Student: A tyrosine on one strand of the target, a bacterial Uma2 family endonuclease, meets two neighbouring phenylalanines of a 63-residue minibinder.

The target sequence: MGLAYSEKYTVDDHSLWEGDWELVHGEAYAMSPSPLYDHQYTSGKIFRQLDEQLDDCSQCHAVIETDVEFSDNTVVRPDCMVICYEPEDKLIKAPEIVFEVISKSTAKRDEILKFDLYQNEAVKFYTLVYPEHKKAKLYQLIDFKYKKIGDFSDESYSFDLVDCEIQFDFGFIWRR

The starting binder: EIKFTKEQLQALFAAHDVAAQENSEKFFEADDEDDNGPAYKYYDEQLIIYVEIQSLLREAEEQ

Here is the predicted structure of the unmutated complex.
């Protein structure tokens, strides 16, 4: 009975809200007000690696916890991402890579709702990162569908971007 | 071709939410026991089915 029925909102509505919220196809989702240490640690390690490897890349940028406005009724805040365009004050174009760091409270949102969203918005790489299990699931968009590239724990993967490359070491991001 | 009323779609979204949440919980439980075992693989593969259902329900809602 609880959350099956909710009001539909717009990005304009979202811009007036207090607190941290995501909006997906008109439905509002509260973001965690205080993410746990493992979540923030893992996110930070992902960002550090992306940012360091993109220092010499003029076309792509690593971005952390910034809103992406996909449409009039959809705005999300990925944990970490790579955009391959020059950012303005608002991010309104799809990132090339998105990393979502999964917790039990957000698993359905990241595994189902956002998976579908990012696939339809043509985000080329989607990585689901599970700190509790020290495992990541990596998907690549091929023919408008995500194809699973693999499960990663201490392996590396080469993200080929426009004129840049990221050699991402999954072993580097886990809490010791 | 199957069409749903607005009320039927709302009920289907609600049922889908419950099932997807249960699948996610089972995935974590299976991963804790045997990473790459049959249960882990089953719930990992079920994820894609729930994503496909989400997409279909959204498309039906937009009509």
């Amino acid at each position: 009975m609880g959350l099956a029925y909710s009001e539909k909102y717009t990005v304009d509505d979202h811009s007036l809200w207090e607190g941290d919220w995501e909006l997906v196809h008109g439905e509002a989702y509260a973001m965690s007000p205080s993410p746990l240490y493992d979540h923030q640690y893992t996110s930070g390690k992902i960002f550090r690696q992306l940012d360091e490897q993109l220092d010499d890349c003029s076309q792509c940028h690593a971005v952390i916890e910034t809103d992406v406005e996909f449409s009039d009724n959809t705005v999300v805040r990925p944990d970490c991402m790579v955009i391959c365009y020059e950012p303005e004050d608002k991010l309104i174009k799809a990132p090339e890579i998105v990393f979502e760091v999964i917790s039990k409270s957000t698993a359905k949102r990241d595994e189902i709702l956002k998976f579908d969203l990012y696939q339809n918005e043509a985000v080329k790489f989607y990585t689901l990162v599970y700190p509790e299990h020290k495992k990541a699931k990596l998907y690549q968009l091929i023919d408008f569908k995500y194809k699973k590239i693999g499960d990663f724990s201490d392996e590396s993967y080469s993200f080929d971007l426009v004129d840049c490359e990221i050699q991402f070491d999954f072993g580097f991001i886990w809490r010791r | 071709e199957i069409k749903f009323t607005k009320e039927q779609l709302q009920a289907l979204f609600a049922a889908h939410d419950v099932a997807a949440q249960e699948n996610s919980e089972k995935f974590f439980e299976a991963d804790d026991e045997d990473d790459n075992g049959p249960a882990y693989k089953y719930y990992d593969e079920q994820l894609i089915i729930y994503v496909e259902i989400q997409s279909l329900l959204r498309e039906a809602e937009e009509q």

How do the two fit together?

Tutor: That tyrosine is the target's Tyr130, which faces the binder's first helix. The second helix lies across the target's Ile112, Phe115 and Asp116, and acidic binder residues pair with surrounding target lysines. These structures and the effects on binding, however reasonable they look, are computed and have not been measured.

Student: The first trial is Ser55Tyr, in the binder's second helix, where the serine just grazes the target's Asp116. What happens?

Tutor: It brings a large predicted loss. No reliable bound arrangement emerges, so there are no new contacts to inspect. The ring may be too bulky for the space.

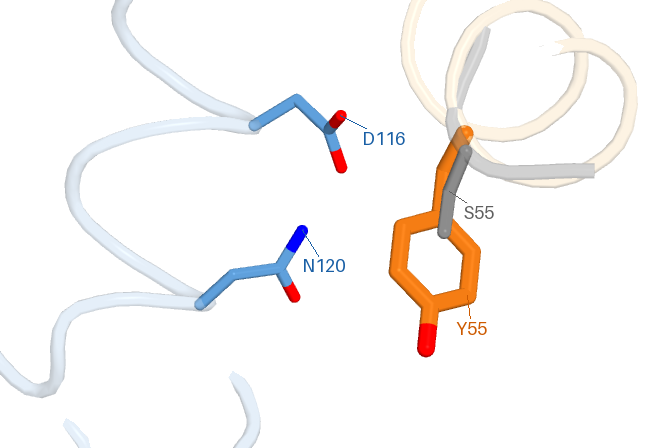
Ser55Tyr laid onto the earlier pose near the target's Asp116 and Asn120, with the old side chain gray, the new one orange and target residues blue. In every panel, a dashed line is a polar contact in that particular model; only those that persist from model to model count as bonds in the text.

Student: What about Phe28Trp? This first-helix phenylalanine rests against the target's Lys104, Ala107, Tyr130 and His133.

Tutor: That edit is expected to enhance affinity, and the variant becomes the running best. Tryptophan lies against the target's Tyr130, His133 and Lys135, and the binder's Asp31 also settles against Lys135. The broader ring probably covers this partly aromatic patch more fully.

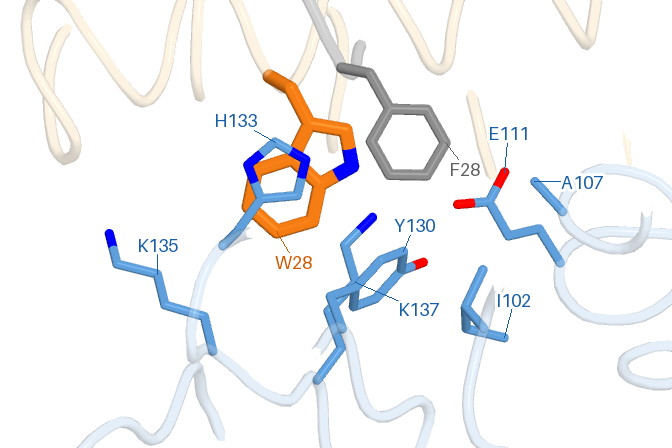
Phe28Trp among target residues including Tyr130, His133 and Lys135.

Student: And Ser55Asp, replacing the serine that brushes the target's Asp116?

Tutor: It comes out far behind in the prediction, so serine stays. The new carboxylate sits near that of Asp116, the binder shifts, and its Asp35 loses a salt bridge to the target's Lys135. Repulsion is a likely contributor, and together with the tyrosine result, this suggests a place for something small and neutral.

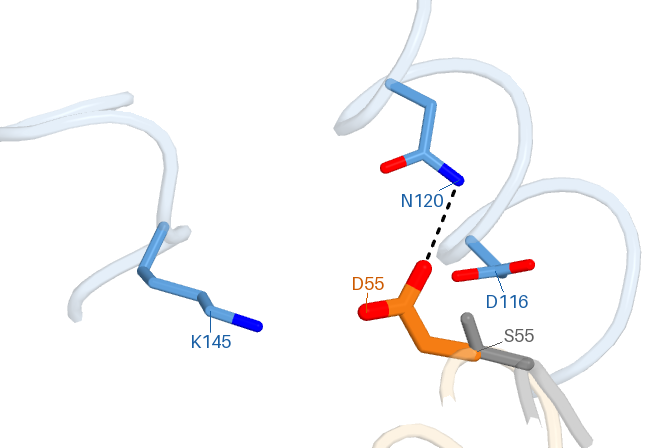
Ser55Asp with the target's Asp116, Asn120 and Lys145.

Student: Trp28Val replaces the ring lying against the target's Tyr130, His133 and Lys135. How does it fare?

Tutor: It is predicted to bind far worse, and the binder can no longer be placed with confidence. Valine is hydrophobic too, but presumably too short to span the patch that an aromatic ring covers.

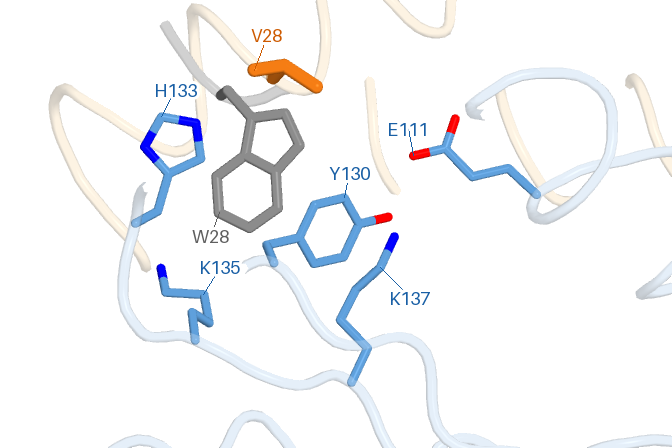
Trp28Val with target residues including Tyr130, His133 and Lys135.

Student: In the second helix, Gln54 leans on the target's Ile112. What does Gln54Asn do?

Tutor: The prediction hardly moves, and glutamine is kept. Asparagine still reaches Ile112, so shortening this amide side chain seems to cost little.

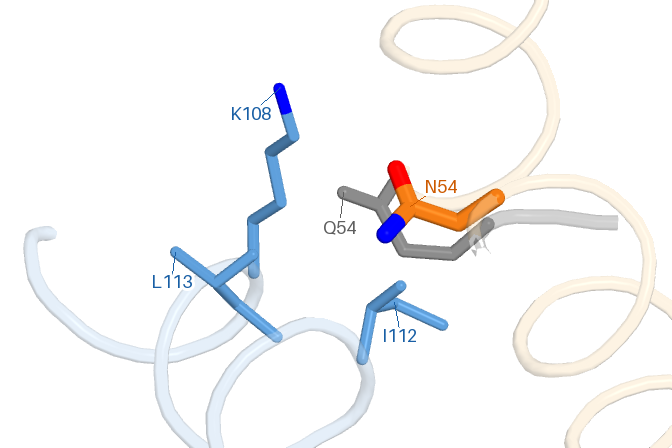
Gln54Asn beside the target's Lys108, Ile112 and Leu113.

Student: And Gln54Tyr, starting from that same contact with Ile112?

Tutor: This is a predicted gain, carried forward alongside Trp28. Tyrosine keeps the target's Ile112 and adds Leu113 and Asp116. Wider coverage of that helix apparently outweighs a cost at the binder's Arg58, which loses its salt bridge to Asp116 and ends up near the target's positively charged Lys8.

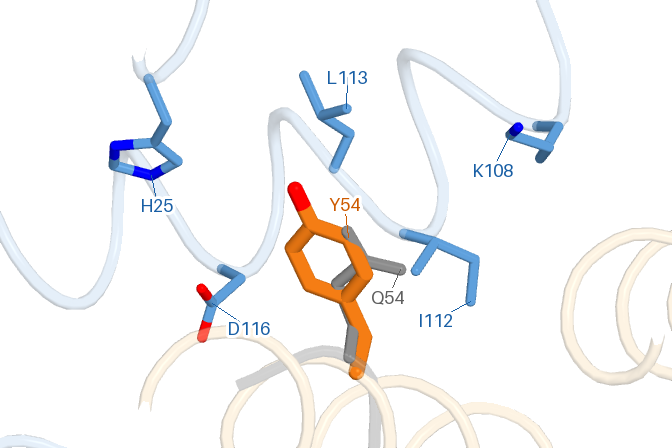
Gln54Tyr with target residues including Ile112, Leu113 and Asp116.

Student: Ile48Arg changes a second-helix residue that sits against the target's Phe115. What follows?

Tutor: It is expected to reduce affinity, so isoleucine remains. Arginine finds no lasting partner, and contacts along the binder's first helix rearrange. A flexible, charged side chain is probably a poor substitute for a compact hydrophobic one against that phenyl ring.

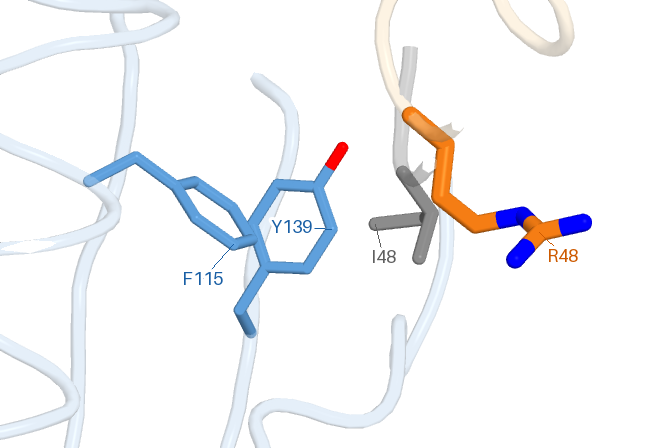
Ile48Arg near the target's Phe115 and Tyr139.

Student: Lys6Glu reverses a charge in the first helix, where the lysine has no persistent contact with the target. Does it matter?

Tutor: Predicted binding is about the same, and the edit is not kept. Glutamate finds no regular partner either, which likely explains the indifference.

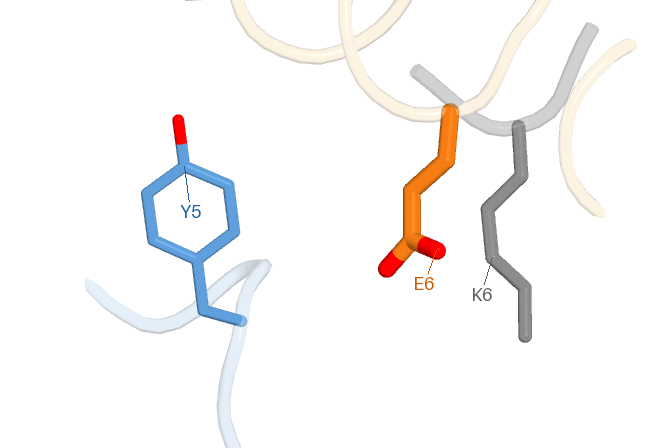
Lys6Glu with the target's Tyr5.

Student: What of Tyr54Asp, where the ring spans the target's Ile112, Leu113 and Asp116?

Tutor: The variant comes out behind the running best in the prediction. Aspartate retains only Ile112. Reduced coverage is a plausible cause, and an acid is also an unpromising neighbour for Asp116.

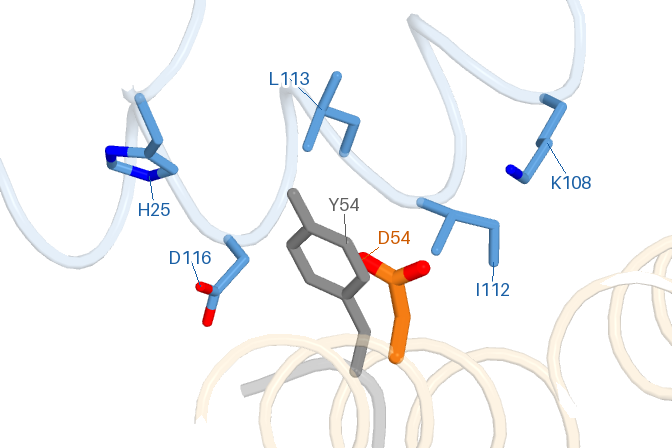
Tyr54Asp with target residues including Ile112, Leu113 and Asp116.

Student: Tyr54Leu puts an aliphatic side chain in place of that same ring. How does that compare with the running best?

Tutor: The predicted loss is large, and tyrosine stays. Leucine only skims the target's Ile112, and the binder shifts, although its Ser55 gains a hydrogen bond to the target's Asp116. Hydrophobicity alone seems insufficient here, while the ring's reach and flat shape may matter. The contacts don't fully explain why leucine fares so much worse than the small polar residues.

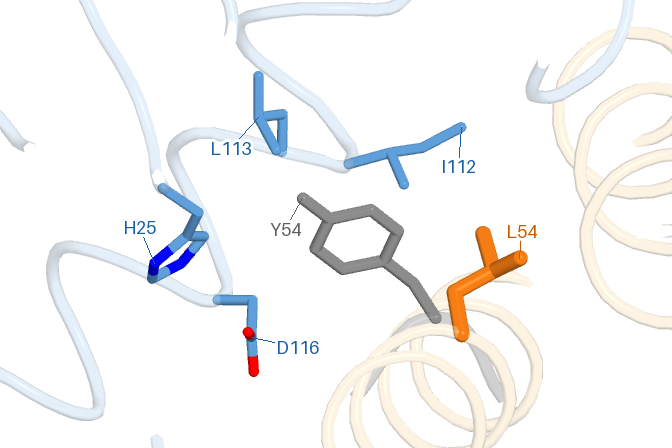
Tyr54Leu beside the target's His25, Ile112, Leu113 and Asp116.

Student: Leu47, in the second helix, rests on the target's Glu111. What comes of Leu47Ser?

Tutor: The two are roughly level in the prediction, so leucine is retained. Serine makes only a glancing contact with the target's Tyr139, while the binder's His16 picks up the target's Ile112. Leucine against a charged glutamate may contribute little to begin with.

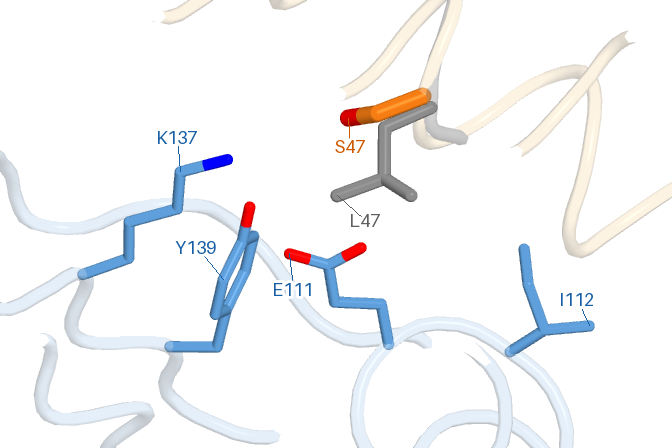
Leu47Ser among the target's Glu111, Ile112, Lys137 and Tyr139.

Student: Asp31Leu is in the first helix. The aspartate lies against the target's Lys135 and forms a salt bridge with it, but is also close to the target's Asp151. Which way does it go?

Tutor: It is predicted to bind better, and Leu31 joins Trp28 and Tyr54 in the running best. The binder shifts, and leucine meets the target's Tyr130 and His133. The binder's Phe27 gains contact with Tyr130, and Trp28 trades the target's Lys135 for Ile102. Nonpolar contact with the rings, plus relief from the nearby negative charge, probably more than repays the lost salt bridge.

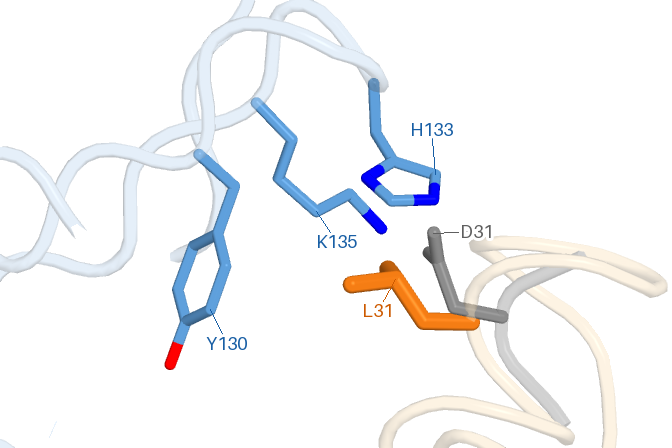
Asp31Leu near the target's Tyr130, His133 and Lys135, with the old binder laid onto the new pose.

Student: In the binder's loop, Asp35 touches the target's Lys135, with both a salt bridge and a backbone hydrogen bond. What does Asp35Lys do?

Tutor: Expected affinity is essentially unchanged, and aspartate stays. Lysine keeps the backbone bond, lies along the target's His133 and Lys135, and hydrogen bonds to the backbone of His133 and Lys134. The binder's Asn36 also bonds to Lys135. These additions may offset the missing salt bridge.

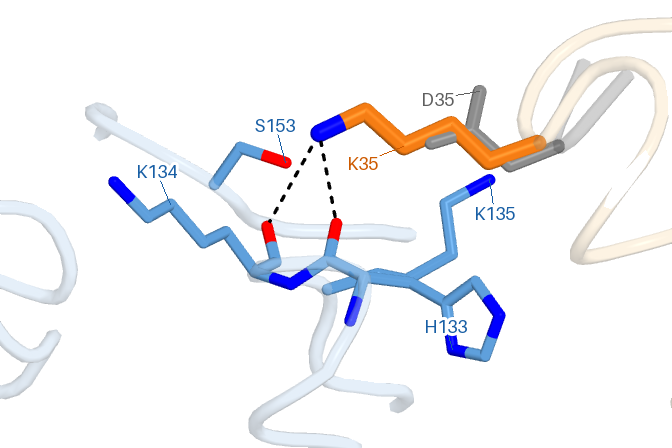
Asp35Lys with the target's His133, Lys134, Lys135 and Ser153.

Student: How about Phe27Leu, where the first-helix ring contacts the target's Tyr130?

Tutor: The prediction is about even, so phenylalanine is kept. Leucine only brushes the target's Glu111, Tyr130 and Lys137. The binder's Trp28 loses the target's Ile102 and a hydrogen bond to Glu111 but gains Glu132, and other contacts form along both helices. The interface seems able to compensate.

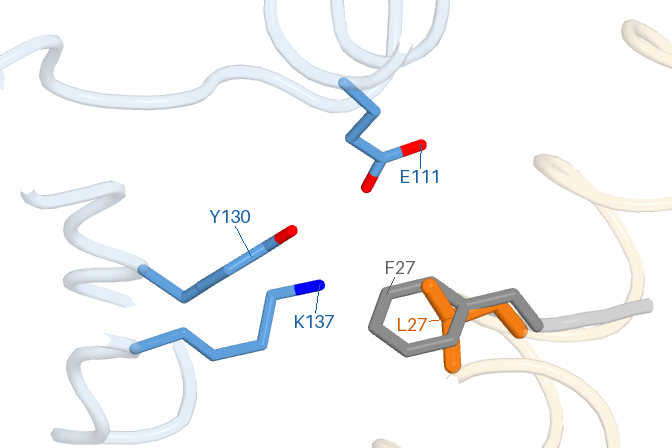
Phe27Leu near the target's Glu111, Tyr130 and Lys137.

Student: Leu47Ser comes up again, now with Leu31 present and Leu47 still against the target's Glu111. What is the result?

Tutor: Again there is no clear predicted change, and the running best stands. Serine makes faint contact with the target's Glu111 and Ile112. A similar result in two backgrounds suggests that bulk is dispensable here.

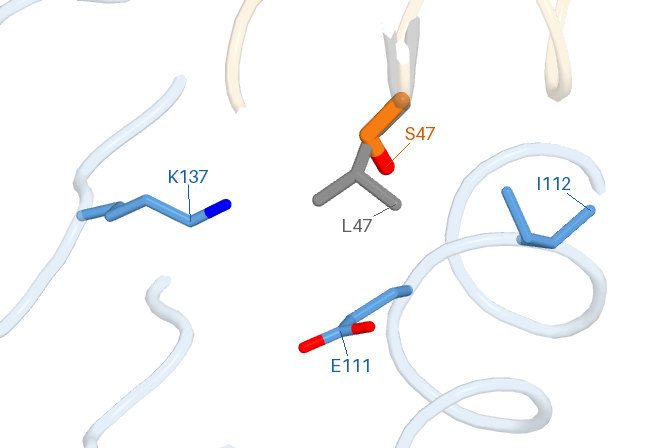
Leu47Ser beside the target's Glu111, Ile112 and Lys137.

Student: And Asp32His? This first-helix aspartate hydrogen bonds to the target's His133 and sits near its Glu132.

Tutor: It comes out neither ahead nor behind in the prediction, and is not adopted. Histidine only grazes those two residues. Removing a repulsion and losing a hydrogen bond may roughly cancel.

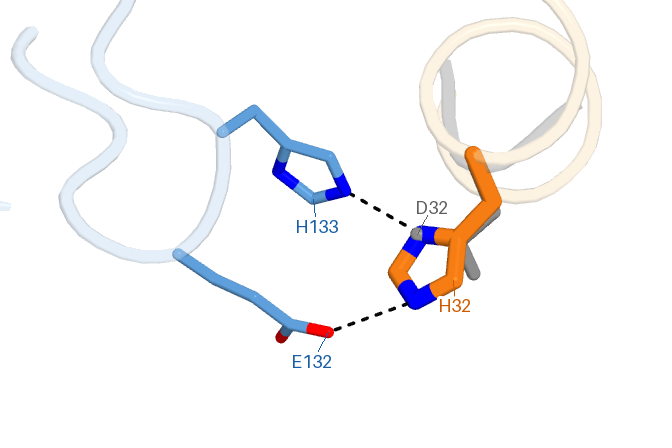
Asp32His with the target's Glu132 and His133.

Student: Which design is best overall?

Tutor: The one carrying Phe28Trp + Asp31Leu + Gln54Tyr. It is predicted to bind far better than the start, and its interface is modelled with confidence.

Its sequence: EIKFTKEQLQALFAAHDVAAQENSEKFWEALDEDDNGPAYKYYDEQLIIYVEIYSLLREAEEQ

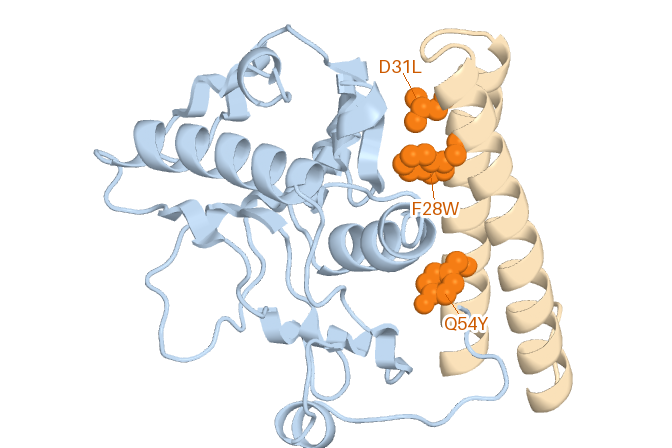
The whole final complex, with the target pale blue, the binder pale orange and the side chains of Phe28Trp + Asp31Leu + Gln54Tyr as orange spheres.

Student: So what does this target want from a binder?

Tutor: The predictions favor covering two patches. On the binder's first helix, they favor a large aromatic at 28 and a nonpolar side chain such as leucine at 31, both against the target's Tyr130 and His133. On the second, they favor tyrosine at 54 across the target's Ile112, Leu113 and Asp116, hydrophobic isoleucine at 48 against Phe115, and a small, neutral serine at 55, which hydrogen bonds to Asp116 in the final model.

The binder's Asp17 forms a salt bridge with the target's Lys108, as does its Asp44 with Lys137 and Lys148, though no trial tests their worth. Binder positions 6, 27, 32, 35 and 47 tolerate the substitutions tried. What the predictions argue against is shrinking 28 to valine, putting arginine at 48, exchanging the ring at 54 for leucine or aspartate, and placing bulk or negative charge at 55.